Q: What is the target?

A: It is 7,8-dihydroneopterin aldolase, a folate biosynthesis enzyme, from a bacterium of the FCB group. The binder is a nanobody.

Q: Here is the target sequence: MTDRLRLMNLVFHAYHGLLPEEERLGQRFEVDVELLLDLAAAGRADEPQLTVDYTDALALVEQIVTQRRFGLVEALAEALAEGIRQRFSTLEGVIIRVRKPNPPVATTFDGLEVEIERRWAPS

And the starting nanobody: EVQLVESGGGLVQPGGSLRLSCAASDYISRFLAMGWYRQAPGKGREFVAAILRSGFPDYADSVKGRFTISRDNSKNTVYLQMNSLRAEDTAVYYCAAAEGLFTRYKYWGQGTQVTVSS

Predicted structure:
Amino acid sequence: MTDRLRLMNLVFHAYHGLLPEEERLGQRFEVDVELLLDLAAAGRADEPQLTVDYTDALALVEQIVTQRRFGLVEALAEALAEGIRQRFSTLEGVIIRVRKPNPPVATTFDGLEVEIERRWAPS
Amino acid sequence: EVQLVESGGGLVQPGGSLRLSCAASDYISRFLAMGWYRQAPGKGREFVAAILRSGFPDYADSVKGRFTISRDNSKNTVYLQMNSLRAEDTAVYYCAAAEGLFTRYKYWGQGTQVTVSS
């Protein structure tokens, strides 16, 4: 099992979605990011260069979620995963979760969540 | 007060290239993000590209593969290389900067006109 660094429940008001009211009014989006990497070396040595700067991941997520617009939450999740891959080429992978807790549909439920996992070879 | 000054706009034929520059009156390393937005006549301002302090570039889908954002911290300048230009790219291009996490793009330049016409 790979160690993980989690960014838990980043909350945004954003305008992703296929419906006109989603584009016009926006809604709450919740994002989780799990960075899959070996944390042992950084933890044992207390050396910042042996881990990732999670503030860069925060900035990247904010940029994509708030400045881009996607029709599908699946597409937003893919863009987030690709951005993480490009910025942190040494990760073993990433898990992205994107939630719409209050989508504008007639059905009453606790919202929807897309979860994707992408693993790649170290470069 | 931070001032951003764009340059490099002009008239170009479809398929041509231009390079925009944005010179800042302060160190660009202080900004979490710098980027380019554009506004065509009668339309709202739209995101084009941004580069984060970390070096991460982000692009609108409409320009990905054709435009490249870069920066030179020693010259306090951000660049937008625009290749394979199309009529739809005609707009005033604005440079913008954001100071920190969870802040808006707060500083804006005056804009430089890019016109793509036969």

Where do they meet?

A: Mainly along the target's helix around A59, E62, Q63 and Q67, the loop residue R68, and a second helix carrying G83, Q86 and R87. Numbering is sequential along each chain, with no antibody scheme. All structures and binding changes here are computed, and none is measured in the lab.

Q: Each candidate swaps nanobody residues in the baseline, the best design so far. Is F56→Q, in CDR2, predicted to bind more strongly than the starting design?

A: No, about equally, so it is not kept. The phenylalanine rests against the target's L60, I64, G83 and R87. Glutamine gives up the greasy L60 and I64 contacts, but hydrogen-bonds to the target's Q86 and G83 backbone and stays against R87. The polar gains seem to offset the lost packing.

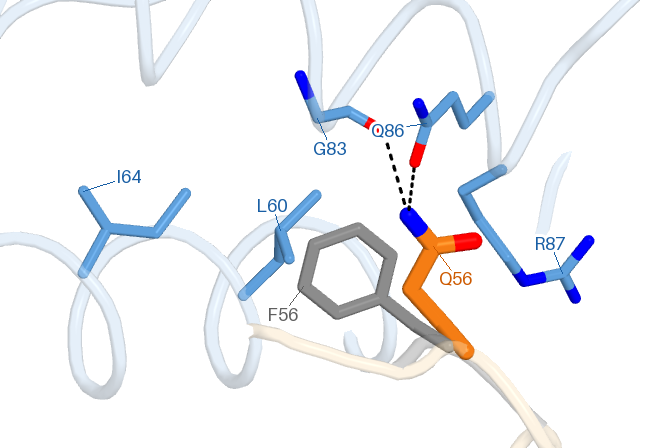
F56→Q beside target L60, I64, G83, Q86 and R87, with the old side chain gray, the new one orange and target residues blue. The close-ups each come from a single predicted structure, whose polar contacts are dashed; the text goes by what most predictions agree on, which may be fewer bonds.

Q: Which better describes the prediction for S54→Q/T103→E/Y105→N, across CDR2 and CDR3: stronger or weaker?

A: Much weaker. In the baseline, S54 sits against the target's D56 and R87, T103 grazes its E62, and Y105 engages its Q63 and Q67. The candidate has no reliable placement. Crowding at 54, repulsion from target E62 and loss of the tyrosine ring are all plausible, but cannot be separated.

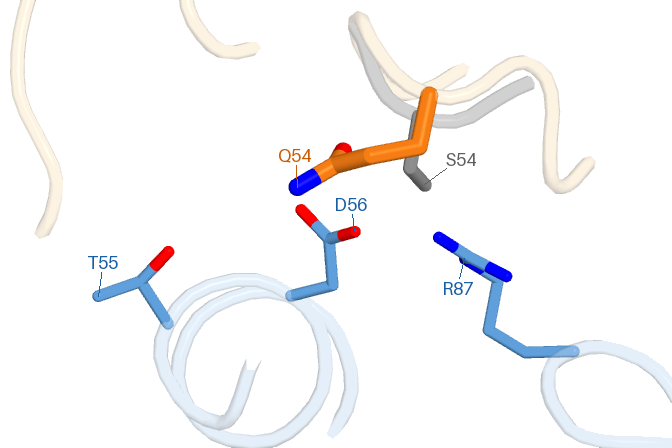
S54→Q near target T55, D56 and R87, with the candidate laid onto the baseline's pose.

Q: Assume L52→I/S54→T/P57→R is introduced in CDR2. Is binding predicted to drop?

A: Yes, sharply, and the docking becomes uncertain. The nanobody's L52 lies on the target's A59, L60 and Q63, while P57 has no consistent partner. Isoleucine and threonine both branch near the backbone, which may fit poorly, though the arginine could also be responsible.

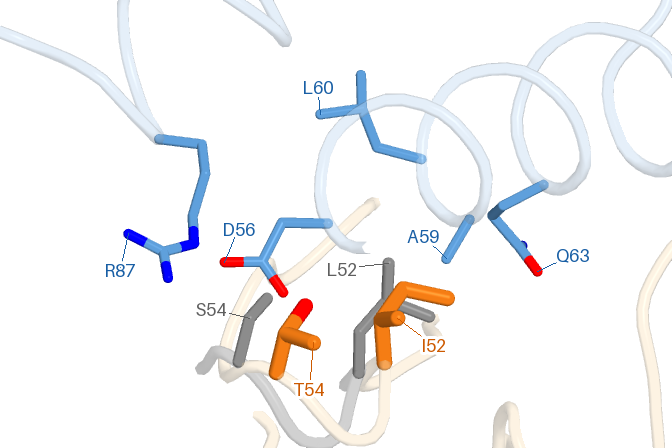
L52→I and S54→T with target D56, A59, L60, Q63 and R87.

Q: Is Y105→T alone, in CDR3, a stronger predicted binder than the baseline?

A: No, weaker. Tyrosine hydrogen-bonds to the target's Q63 and leans on its Q67. No dependable pose emerges with threonine, which keeps a hydroxyl but probably lacks the reach to do both jobs.

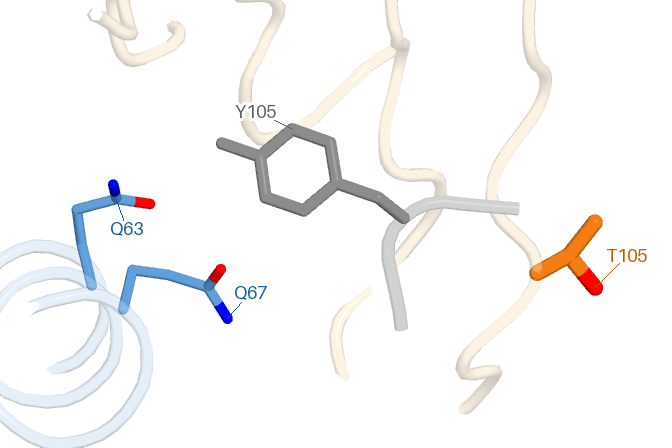
Y105→T near target Q63 and Q67, with the candidate superimposed on the baseline's pose.

Q: Does F56→G come out stronger or weaker in the predictions?

A: Far weaker, with no trustworthy binding position. Glycine removes the ring lying on the target's L60 and I64 and, unlike glutamine, offers nothing in exchange. This spot apparently needs a substantial side chain, though not necessarily an aromatic one.

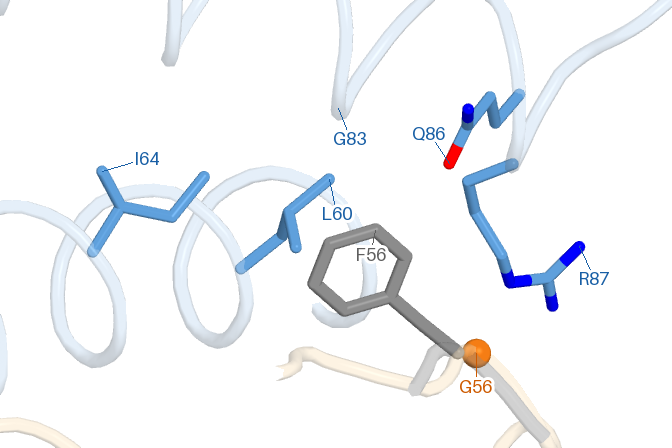
F56→G with target L60, I64, G83, Q86 and R87.

Q: Suppose Y59→F/F102→G/R104→D goes in, the first swap in CDR2 and the others in CDR3. Is binding expected to drop?

A: No, it is predicted to rise, and this becomes the baseline. Position 59 keeps its backbone hydrogen bond to the target's R68. G102 loses the ring's contact with target F12 and E62, but retains the backbone bond to E62. R104 has no regular partner, and D104 only brushes target Q67. These contacts don't explain the gain, and no single swap can be credited.

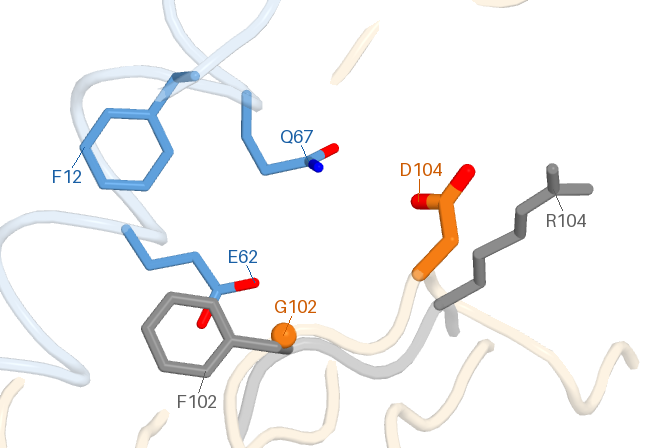
F102→G and R104→D with target F12, E62 and Q67.

Q: Is A98→K, in CDR3, predicted to bind more strongly than this baseline?

A: Yes, and it is carried forward. Alanine makes no lasting contact, whereas lysine reaches the target's E62 and forms a salt bridge. A long, positive side chain facing an acidic one is the likely source of the gain.

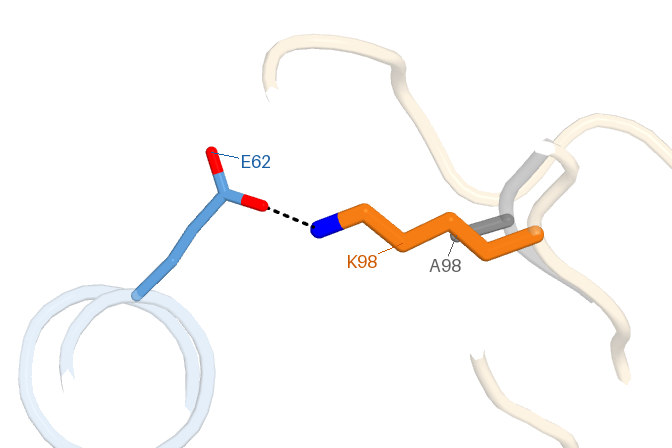
A98→K with target E62.

Q: Which fits D58→W, in CDR2: a stronger predicted binder or a weaker one?

A: A much weaker one. The aspartate hydrogen-bonds to the target's Q63 and forms a salt bridge with its R68, nestling against both. Tryptophan removes the charge and adds considerable bulk, either of which could explain why the candidate finds no convincing pose.

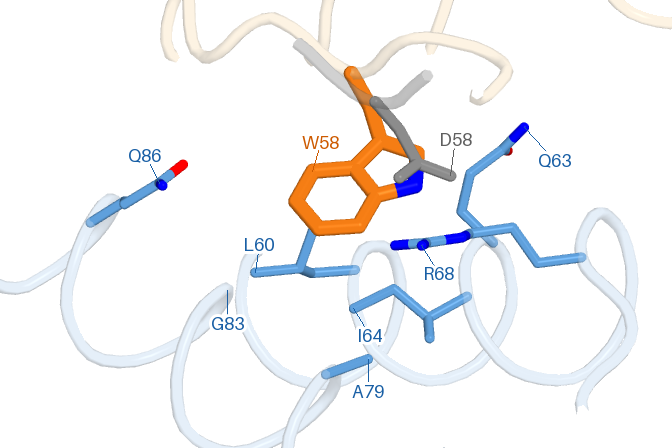
D58→W among target L60, Q63, I64, R68, A79, G83 and Q86.

Q: Assume L101→S in CDR3. Does predicted binding fall?

A: Yes, it falls. Leucine covers the target's L58 and A59, and serine trades that for a hydrogen bond to its E62. The new bond apparently cannot repay the loss of hydrophobic contact.

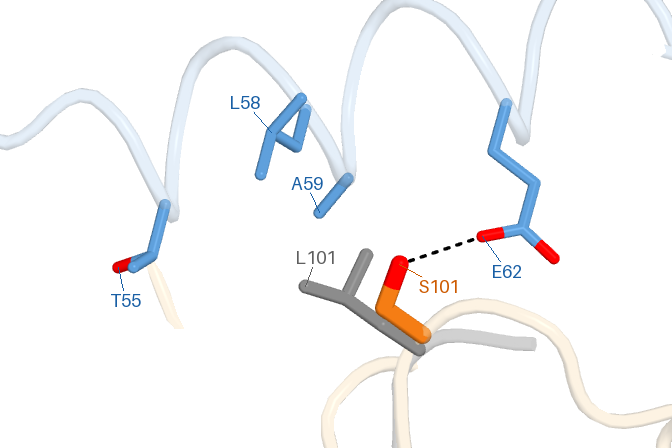
L101→S with target T55, L58, A59 and E62.

Q: Is its neighbour's swap, G100→M, expected to strengthen binding?

A: No, to weaken it. Glycine just skims the target's E62, and methionine finds no steady partner. So small a change in contacts explains little; perhaps the loop needs glycine's flexibility.

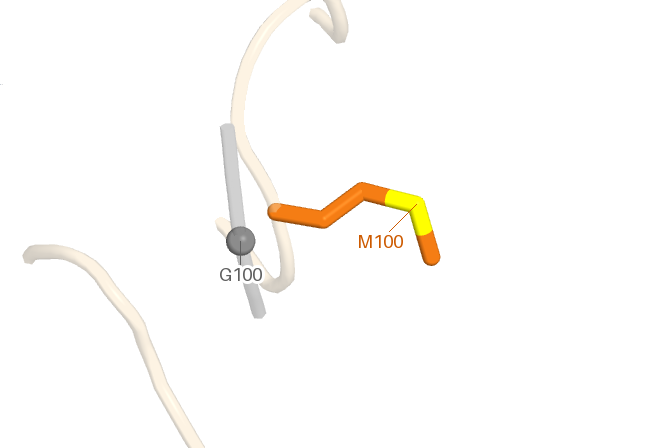
G100→M, with no target residue near enough to be drawn.

Q: Stronger or weaker, by prediction, for P57→L in CDR2?

A: Stronger, making it the new baseline. Proline has no persistent contact, and leucine only grazes the target's Q86. That hardly accounts for the gain. Releasing proline's backbone constraint may help the flanking F56 and D58 settle.

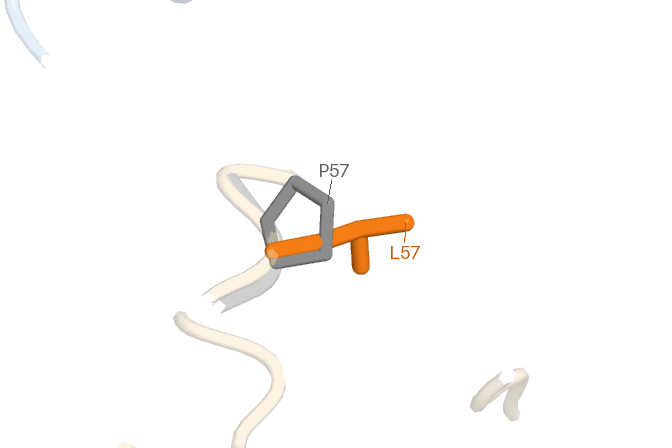
P57→L, with no target residue within drawing range.

Q: With Y105→P introduced, is binding predicted to drop?

A: Yes, steeply. The tyrosine's contacts with target Q63 and Q67 vanish, and proline establishes none of its own. Like threonine it is short, and it may also distort CDR3.

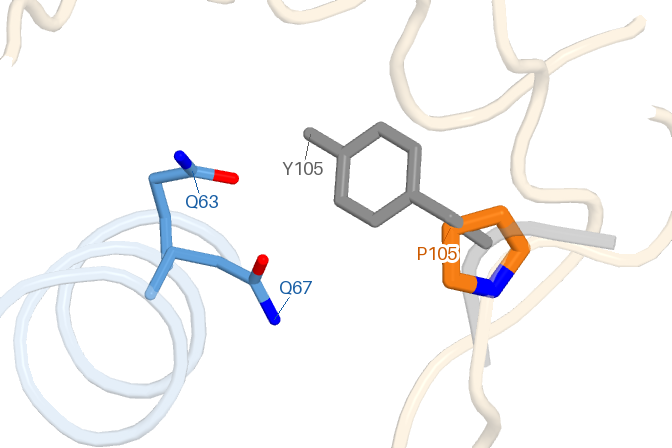
Y105→P with target Q63 and Q67.

Q: Is L57→I a stronger predicted binder than the baseline?

A: No, roughly equivalent, so leucine stays. Where leucine brushes the target's Q86, isoleucine makes a backbone hydrogen bond to it, but the nanobody's D58 loses its hold on target Q63. The two changes may cancel.

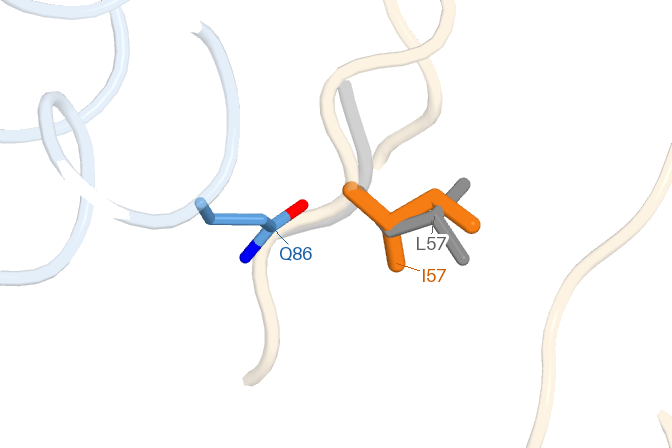
L57→I with target Q86.

Q: Which describes K98→F in the predictions, stronger or weaker?

A: Far weaker. Phenylalanine presses against the target's E62 and Q67, but the salt bridge is gone and the nanobody's Y105 no longer rests on Q67. This suggests that lysine helps through its charge, and that a ring here disturbs Y105.

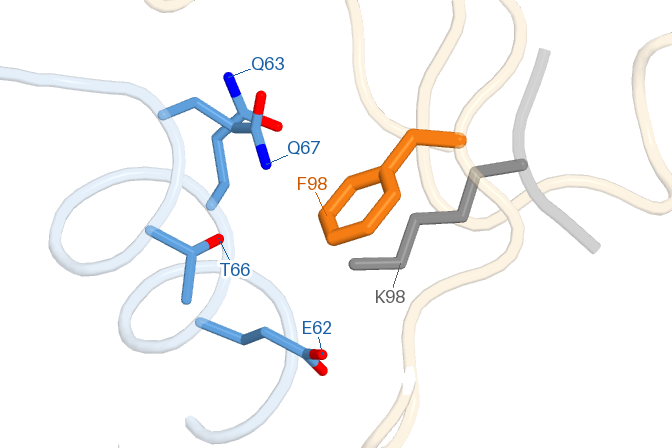
K98→F with target E62, Q63, T66 and Q67.

Q: Assume L52→D. Is binding expected to drop?

A: Yes, heavily, and no credible pose remains. Leucine sits on the target's A59, L60 and Q63. Burying a negative charge against that largely nonpolar patch is probably costly.

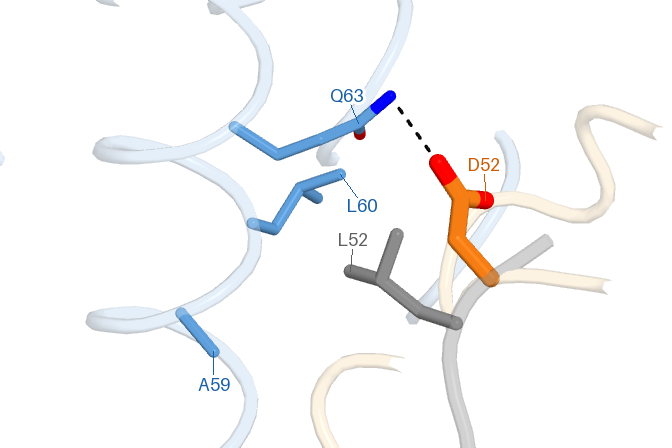
L52→D with target A59, L60 and Q63.

Q: Is D58→H predicted to be stronger than the baseline?

A: No, much weaker, with its placement unresolved. Histidine can hydrogen-bond, but cannot replace aspartate's salt bridge to the target's R68. Both it and tryptophan are larger and lack the negative charge, so a compact acid seems to suit the space by target Q63 and R68.

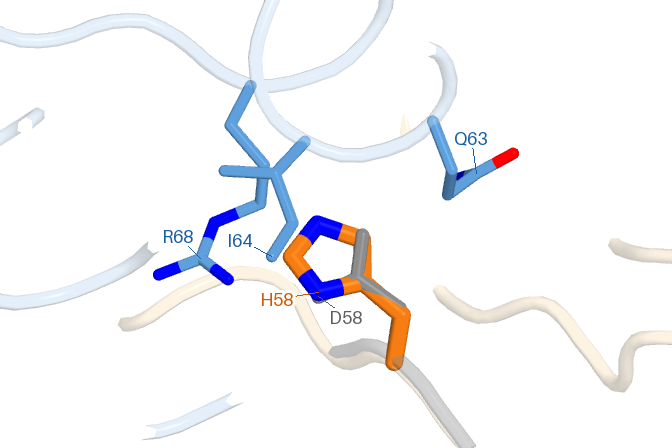
D58→H near target Q63, I64 and R68, with the candidate overlaid on the baseline's pose.

Q: Which design is best overall?

A: The one carrying P57→L/Y59→F/A98→K/F102→G/R104→D. It is predicted to bind far better than the start, with a confidently modelled interface.

Its sequence is: EVQLVESGGGLVQPGGSLRLSCAASDYISRFLAMGWYRQAPGKGREFVAAILRSGFLDFADSVKGRFTISRDNSKNTVYLQMNSLRAEDTAVYYCAAKEGLGTDYKYWGQGTQVTVSS

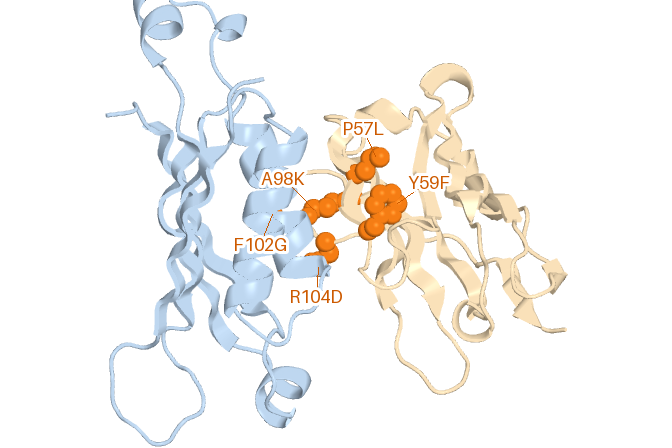
The whole final complex, with the target pale blue, the nanobody pale orange and the side chains that differ from the start as orange spheres.

Q: What does this target want from a binder?

A: The predictions favor hydrophobic cover on its helix, flanked by matched charges. The nanobody's L52 and L101 cover the target's L58, A59 and L60, while position 56 needs a sizeable side chain, either phenylalanine for packing or glutamine for hydrogen bonds. Aspartate at 58 pairs with target R68, lysine at 98 with target E62, and tyrosine at 105 spans target Q63 and Q67. The framework's Y37, F47 and D61 also meet target Q67 or R68, though they are untested.

In the nanobody's loops, the predictions favor leucine or isoleucine over proline at 57, and glycine over methionine at 100. They argue against an acid at 52, serine at 101, glycine at 56, rings at 58 or 98, and short side chains at 105.